# Reading a two-helix binder against a putative gamma-glutamylcyclotransferase

The target is a putative gamma-glutamylcyclotransferase from Gammaproteobacteria, possibly one domain of it.

Target sequence: MSAHLFTYGTLEVPEVFAAITGRQITGFAAKLPGYARYYLQGAAYPGIVTMPGASLQGTLYLDLDATTHKKIDHYEDTCYEKRQVTVRLDDGQELTALAYVIPEDKSHLLSSRRWDRQQFIEQHLENFLRYLR

Starting binder: NIDDVFALFKEHMAEVHQAGNPEIKAEFLQRGQELKLQLQAVYREVDAGNEVDEAILDEFREELRELREEFLEALEAAQ

Modelled complex:
């Protein structure tokens, strides 16, 4: 069964996505209302949690097949819950997608630091890819 | 099978996320992630319909067991 996937962290980086899935897929800019993005405590990667009034920018991958979803499921940490969300594209179209979110009862695992994609790219990406090569 | 090994990694990472000591948590989240990424790279190279050699999976199980022992020892030493 195929489904769309909204990503907001490491999988937005095309090199990471390809290294995890073996697929070169173009993602689309999308916004996820009602969620905020923070570093997980002690980690270089983020989580998102419900937050009324918040919104975040991410990347939507369309129609990923079951095999690709399984590879991503294995990549993602157990602290995430895979949920159906509504995302908005730049043209205003709304789509249903899956996203890996931190459930409210695990929100204590998040730090108070907003996640910084450029910091991940500069400080962690090369090491991350080394273990995937 | 490889799904069972990934489940062991997820269980271990869940324990590390619960650690109270921030330095131990950061070290073992990074080390656990690095080892899991190596398994992911093995999985990526498996052709459709093929399975990962059990000897390779056993090596990952043993490495994870050793990593978990180090994590538990670090927690105990920090008390």
């Amino acid at each position: 069964m195929s489904a769309h996937l909204f990503t907001y962290g490491t999988l937005e980086v095309p090199e990471v996505f390809a290294a995890i899935t073996g697929r070169q897929i173009t993602g689309f800019a999308a916004k996820l209302p009602g969620y905020a993005r923070y570093y997980l405590q002690g980690a270089a990667y983020p989580g998102i949690v419900t937050m009324p009034g918040a919104s975040l920018q991410g990347t939507l991958y369309l129609d990923l097949d079951a095999t690709t979803h399984k590879k991503i499921d294995h990549y993602e940490d157990t602290c995430y819950e895979k949920r159906q969300v509504t995302v908005r594209l730049d043209d205003g179209q709304e789509l249903t997608a899956l996203a890996y979110v931190i459930p409210e009862d695990k929100s204590h695992l998040l730090s108070s630091r907003r996640w910084d994609r450029q910091q991940f790219i500069e400080q962690h990406l090369e090491n991350f890819l080394r273990y995937l090569r | 099978n490889i799904d069972d090994v990934f489940a062991l990694f997820k269980e271990h990472m869940a324990e590390v996320h619960q650690a109270g000591n921030p330095e131990i948590k950061a070290e073992f989240l990074q080390r656990g992630q690095e080892l899991k990424l190596q398994l992911q790279a093995v999985y990526r190279e498996v052709d459709a319909g093929n399975e990962v050699d059990e000897a390779i999976l056993d090596e990952f199980r043993e490495e994870l067991r050793e990593l978990r022992e180090e994590f538990l020892e670090a927690l105990e030493a920090a008390q």

Every structure and every effect described here was computed from models of the interface, and none was tested by experiment.

## Both helices around target His74

Trial 1 combined Phe6Ile, Ala14Met and Tyr43Ser. For the binder in complex with the target, this triple variant was predicted to be a strongly affinity-reducing change from the reference, which at this point was the starting design. In that reference, binder Phe6 on helix 1 packed against target His74, Tyr43 on helix 2 covered target Lys71 and His74, and Ala14 made only slight contact with target Thr78. The variant gave no trustworthy model of the complex, so its new contacts cannot be read. Losing the aromatic ring at position 6 may have contributed, but the three swaps cannot be separated. The reference stayed.

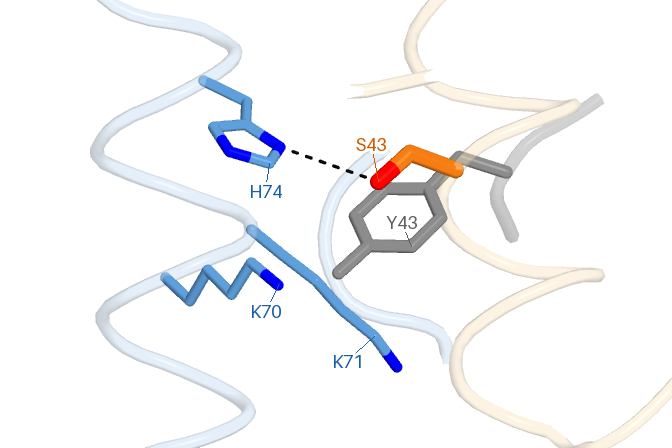
Close-up of Tyr43Ser with target residues Lys70, Lys71 and His74; the old side chain is gray, the new one orange and the target's residues blue. Dashes in these pictures mark polar contacts in a single prediction; the description keeps to bonds found in a majority of the models.

Trial 2 combined Asp3Pro, Gln33Pro and Ala41Phe. Carrying these swaps, the binder was predicted to form a far weaker interaction with the target than the reference did. Asp3, near the start of helix 1, had formed a salt bridge with target Lys70 and a hydrogen bond to target His74. On helix 2, Gln33 lightly touched target Tyr75 and Phe128, while Ala41 packed against target Leu132. Again no reliable placement emerged. Proline disrupts helices, so Gln33Pro, in the middle of helix 2, is a likely contributor. The reference was kept.

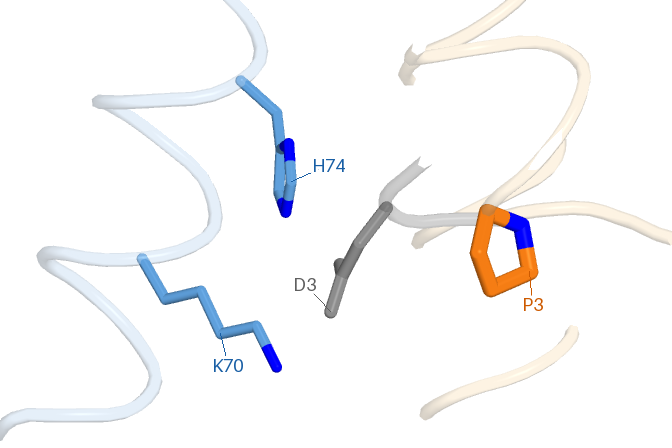
Close-up of Asp3Pro with target residues Lys70 and His74.

Trial 3 combined Lys10Leu, Leu37Phe and Arg44Asp. In terms of binding, the set was predicted to be a long step backward from the reference. Lys10 on helix 1 had hydrogen-bonded to the backbone of target Asp73. On helix 2, Leu37 sat among target Tyr75, Phe128, Tyr131 and Leu132, and Arg44 hydrogen-bonded to the backbone of target Ala19 and Leu132. The variant's own pose was too uncertain to interpret. Reversing the charge at position 44 probably did not help, though its share is unknown. The starting design remained the reference.

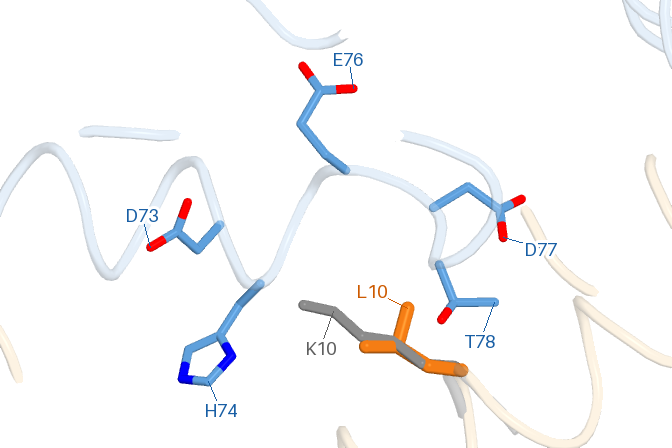
Close-up of Lys10Leu, laid onto the earlier design's pose, with target residues Asp73, His74, Glu76, Asp77 and Thr78.

## Helix 1 beside the target's 73–78 stretch

Trial 4 combined Lys10Asn and Gly32Ala. For the binder in complex with the target, this pair was predicted to be an affinity-enhancing change. The shorter Asn10 gave up Lys10's hydrogen bond to the backbone of target Asp73 and its packing on target His74, keeping only target Thr78. Elsewhere, binder His17 now packed on target Asp77, and Lys36 hydrogen-bonded to the backbone of target Glu76, while Asp3 no longer packed on His74. Residue 32 touched nothing on the target in either form; alanine suits a helix better than glycine, which may have helped. The pair became the new reference.

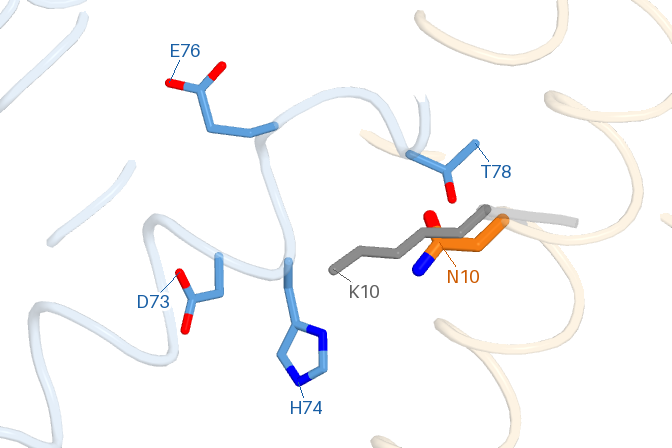
Close-up of Lys10Asn with target residues Asp73, His74, Glu76 and Thr78.

Trial 5 combined Ala41Met and Tyr43Gln. Carrying both, the binder was predicted to form a weaker interaction than the reference. Met41 still packed on target Leu132, as Ala41 had. Tyr43 had covered target Lys70, Lys71 and His74; Gln43 offered one hydrogen bond to His74 instead. Hydrogen bonds from Asp3 to His74 and from Arg44 to the backbone of Leu132 also vanished, as did Gln40's packing on Leu132. Glutamine supplies neither an aromatic ring nor a charge for the nearby lysines, a plausible part of the loss. The reference did not change.

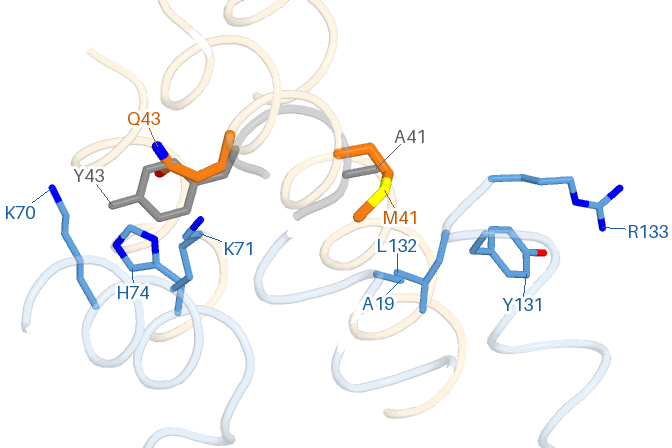
Close-up of Tyr43Gln and Ala41Met with target residues Ala19, Lys70, Lys71, His74, Tyr131, Leu132 and Arg133.

Trial 6 tested Met13Phe alone. In terms of binding, it was predicted to be an improvement over the reference. Met13 on helix 1 had made only slight contact with target Tyr45 and Asp77, whereas Phe13 packed firmly on Asp77. Binder Tyr43 lost its packing on target Lys70. The larger aromatic side chain probably filled space that methionine had left poorly used. Phe13 joined the reference.

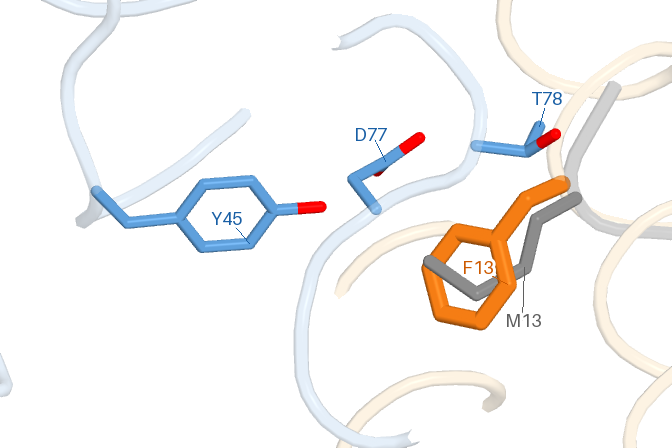
Close-up of Met13Phe with target residues Tyr45, Asp77 and Thr78.

## Helix 2 over target Ile20, Lys71 and Tyr75

Trial 7 combined Phe9Ile, Gln40Phe and Tyr43Asp. For the binder in complex with the target, the triple variant was predicted to be affinity-enhancing. Position 9 had no steady target contact before or after. Gln40 had packed on target Ile20, His74 and Tyr75; Phe40 kept these and added Lys71. Asp43 exchanged Tyr43's packing on Lys71 and His74 for a salt bridge with Lys71. Asn10 gained a hydrogen bond to the backbone of His74, and Glu34 one to Tyr131, while Arg44 lost its bond to the backbone of Leu132. A ring beside nonpolar surface and an acid beside a lysine both make chemical sense, but the trial does not divide the credit. All three swaps were carried forward.

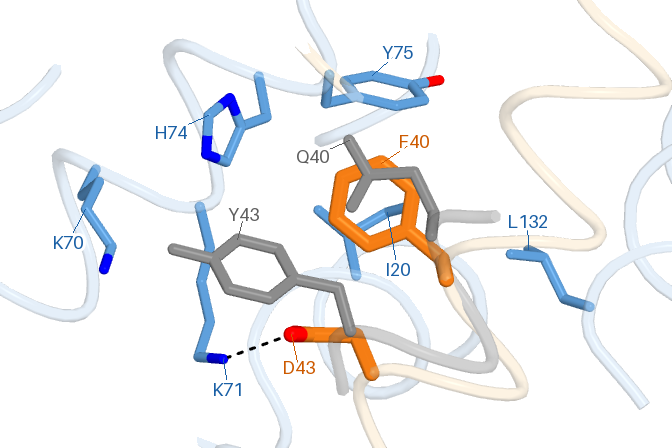
Close-up of Gln40Phe and Tyr43Asp with target residues Ile20, Lys70, Lys71, His74, Tyr75 and Leu132.

Trial 8 tested Ala26Gln alone. Carrying it, the binder was predicted to interact with the target about as strongly as the reference. Both side chains, near the start of helix 2, packed on target Gly42. Glycine has no side chain to engage, which may be why the longer, polar glutamine changed so little. The reference kept Ala26.

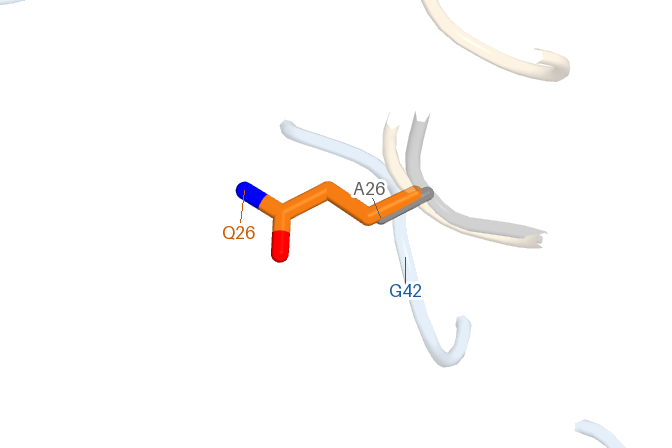
Close-up of Ala26Gln with target residue Gly42.

Trial 9 combined Phe6Leu, Ala14Tyr and Phe40Val. In terms of binding, the set was predicted to be a large step backward from the reference. Leu6 still packed on target His74, and Tyr14 touched target Thr78 as lightly as alanine had. Val40, however, kept only faint contacts where Phe40 had packed on target Ile20, Lys71, His74 and Tyr75. The salt bridges from Asp43 and Asp47 to Lys71 disappeared, as did Asn10's bond to the backbone of His74. Valine is probably too small for this site, although three swaps were made together. The reference held.

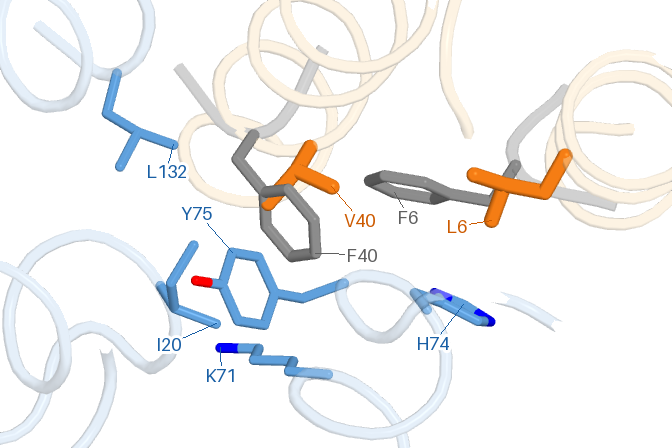
Close-up of Phe40Val and Phe6Leu with target residues Ile20, Lys71, His74, Tyr75 and Leu132.

Trial 10 combined Gln33Glu and Phe40Leu. For the binder in complex with the target, this pair was predicted to be strongly affinity-reducing. Glu33 kept its packing on target Phe128 and added Tyr45, but Leu40 retained only Tyr75 of Phe40's four partners. Asp43's salt bridge with target Lys71 was lost too. Leucine is nonpolar but lacks the flat ring, which may explain the thinner coverage. The reference was unchanged.

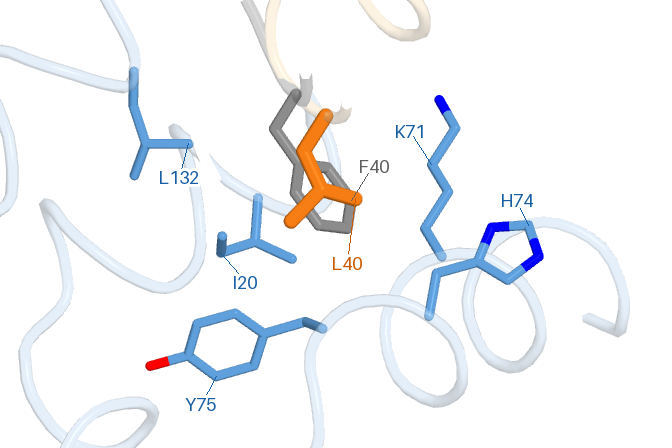
Close-up of Phe40Leu with target residues Ile20, Lys71, His74, Tyr75 and Leu132.

## Helix 2 facing target Tyr131

Trial 11 combined Glu34Leu and Lys36Leu. Carrying both, the binder was predicted to bind more weakly than the reference. Leu34 still packed on target Tyr131 but lost Glu34's hydrogen bond to it. Leu36 kept Tyr75 but lost Lys36's hydrogen bonds to the backbone of target His74 and Tyr75. Leucine cannot replace those polar contacts, a likely reason for the decline. Neither swap was kept.

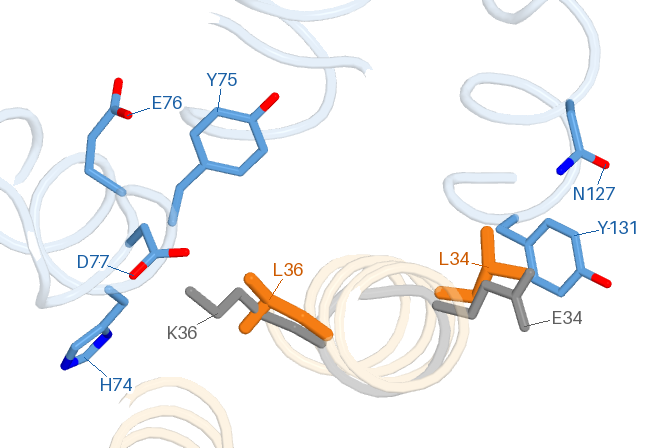
Close-up of Lys36Leu and Glu34Leu with target residues His74, Tyr75, Glu76, Asp77, Asn127 and Tyr131.

Trial 12 combined Ala41Val and Asp47Glu. In terms of binding, the pair was predicted to be neither a gain nor a loss relative to the reference. Val41 packed on target Leu132, which Ala41 had touched only lightly. Glu47 held the salt bridge with target Lys71 and added one with target Arg23, while Glu34 lost its bond to Tyr131. Keeping the negative charge at 47 may account for the small effect. The reference stayed as it was.

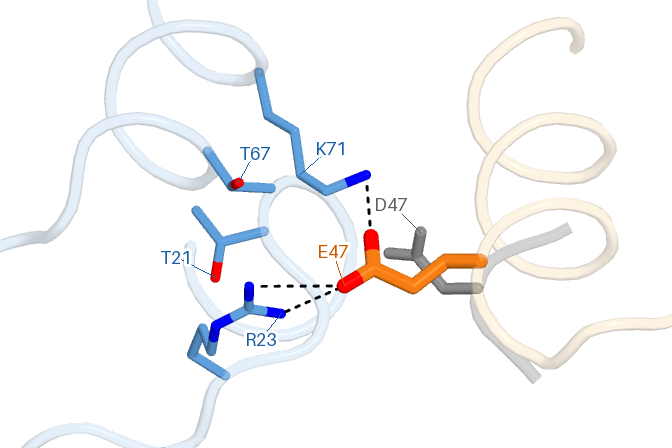
Close-up of Asp47Glu with target residues Thr21, Arg23, Thr67 and Lys71.

Trial 13 combined Phe6Asn and Glu34Tyr. For the binder in complex with the target, the double variant was predicted to be a strongly affinity-reducing change. Asn6 still packed on target His74 and even hydrogen-bonded to its backbone. Tyr34 packed on target Asn127 and Tyr131 but lost the hydrogen bond to Tyr131. Asp3 and Asn10 also lost their bonds at His74. Exchanging a nonpolar ring for a small polar group at position 6 may have hurt, though Glu34Tyr could share the blame. The reference survived.

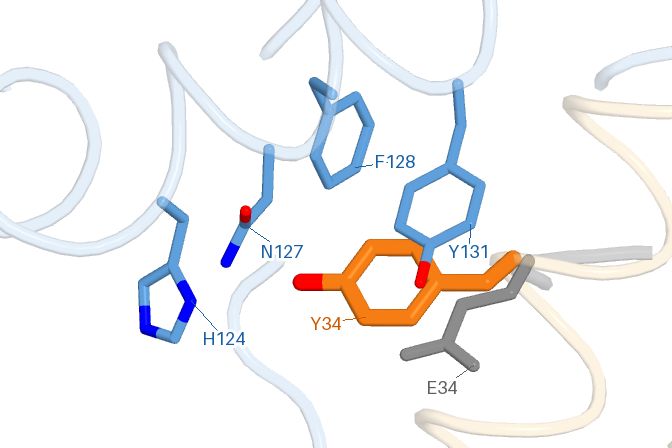
Close-up of Glu34Tyr with target residues His124, Asn127, Phe128 and Tyr131.

Trial 14 combined Phe6Tyr and Leu37Phe. Carrying these, the binder was predicted to form a far weaker interaction than the reference. Both new side chains packed on the same target residues as the old ones: His74 for position 6, and Tyr75, Phe128, Tyr131 and Leu132 for position 37. The losses lay nearby, in the bonds from Asp3 and Asn10 at His74 and in Gln38's packing on Tyr131. The contacts alone do not explain so large a drop. The reference remained.

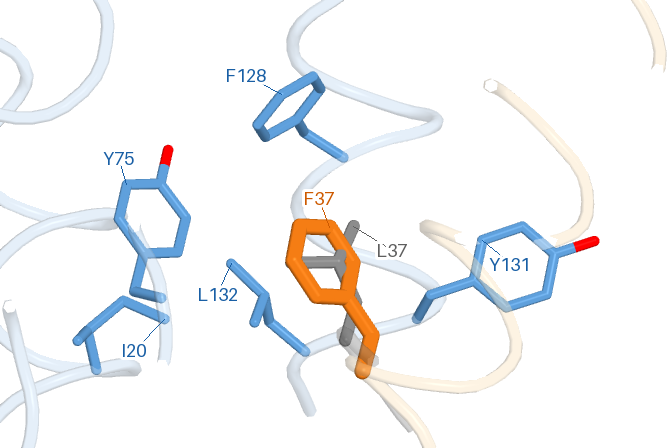
Close-up of Leu37Phe with target residues Ile20, Tyr75, Phe128, Tyr131 and Leu132.

## Positions 40 and 44, then 10 and 43

Trial 15 combined Glu34Ile, Phe40Tyr and Arg44Phe. In terms of binding, the set was predicted to be a large step backward from the reference. Ile34 lost the hydrogen bond to target Tyr131. Tyr40 packed on target Ile20, Tyr75 and Leu132 and hydrogen-bonded to the backbone of Lys71 and Tyr75, while Phe44 lost Arg44's contact with Ala19. Tyrosine's added polar group may fit this site less well, but the other swaps obscure its effect. Nothing was carried forward.

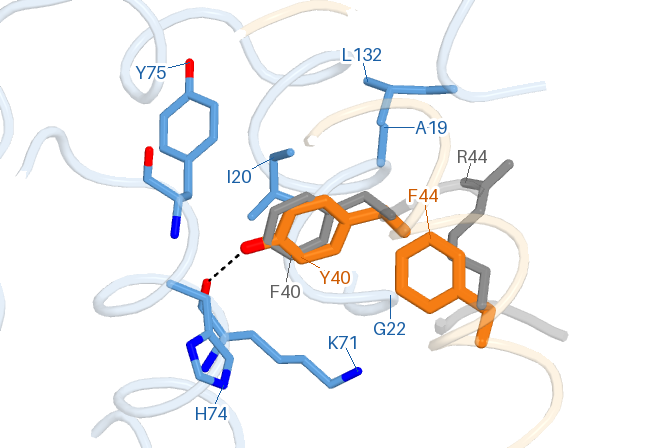
Close-up of Phe40Tyr and Arg44Phe with target residues Ala19, Ile20, Gly22, Lys71, His74, Tyr75 and Leu132.

Trial 16 tested Phe40Gln alone. For the binder in complex with the target, it was predicted to be a strongly affinity-reducing change. Gln40 packed on target Ile20 and Tyr75 and hydrogen-bonded to the backbone of Lys71, but its packing on Lys71 and His74 was gone. Here the loss belongs to position 40 alone: the new hydrogen bond apparently did not repay the missing aromatic surface. Phe40 stayed in the reference.

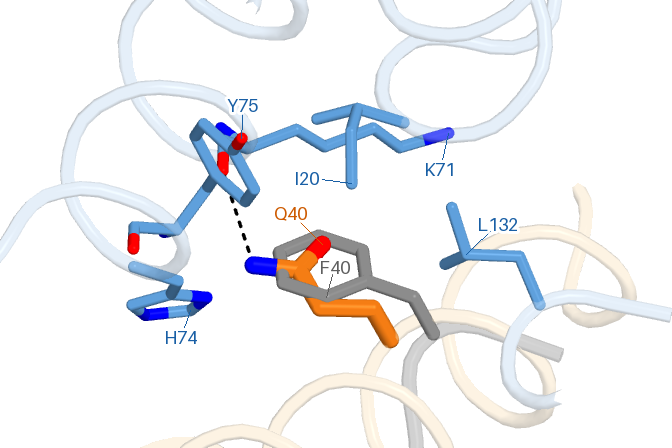
Close-up of Phe40Gln with target residues Ile20, Lys71, His74, Tyr75 and Leu132.

Trial 17 combined Asn10Asp and Asp43Glu. Carrying both, the binder was predicted to form a weaker interaction than the reference. Asp10 still packed on target Thr78 but lost the hydrogen bond to the backbone of His74. Glu43 hydrogen-bonded to His74 instead of forming Asp43's salt bridge with Lys71. An added negative charge near the target's acidic residues may be unfavorable at position 10, though Glu43 may also have contributed. The reference did not move.

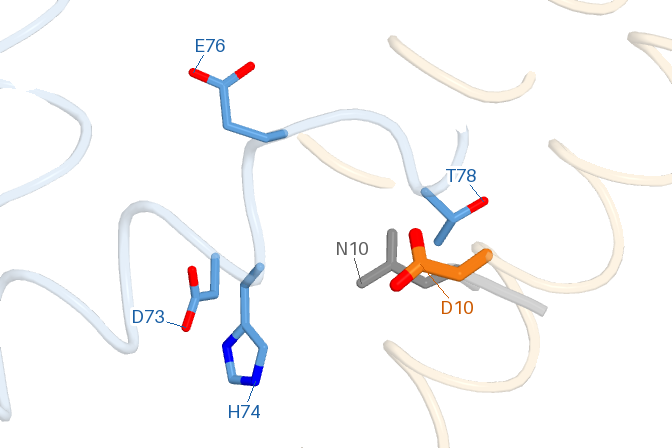
Close-up of Asn10Asp with target residues Asp73, His74, Glu76 and Thr78.

The best design overall was therefore the one reached in trial 7, predicted to bind far better than the start. It carries Phe9Ile, Lys10Asn, Met13Phe, Gly32Ala, Gln40Phe and Tyr43Asp.

Final binder: NIDDVFALINEHFAEVHQAGNPEIKAEFLQRAQELKLQLFAVDREVDAGNEVDEAILDEFREELRELREEFLEALEAAQ

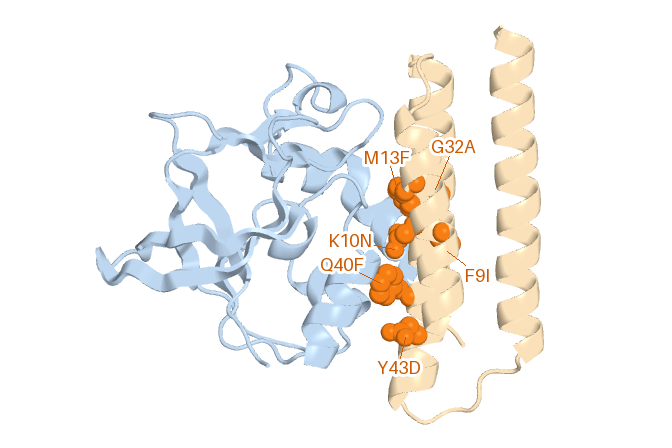
The whole final complex, with the target pale blue, the binder pale orange and the side chains that differ from the start shown as orange spheres.

## What this target wants from a binder

The predictions favor aromatic side chains at three binder positions. Phe40 has the strongest case: glutamine alone was much worse there, and valine, leucine and tyrosine fell in mixed trials. Phe13 improved on methionine by itself. Phe6 seems worth keeping, since every set that replaced it did far worse, although it was never tested alone.

Around these, the target calls for matched polar groups. An acid at 47 suits Lys71, with aspartate and glutamate both tolerated. At 43 aspartate looks best, but its evidence comes entirely from combinations. Asn10, Glu34, Lys36 and Arg44 are also best left alone, with the same caution, as is the nonpolar Leu37. Position 26 is more forgiving.

The predictions advise against proline within the helices, against small or polar replacements at 40, and against counting hydrogen bonds as proof of progress: Arg44 regained its bond to the backbone of Leu132 in many variants that fared worse.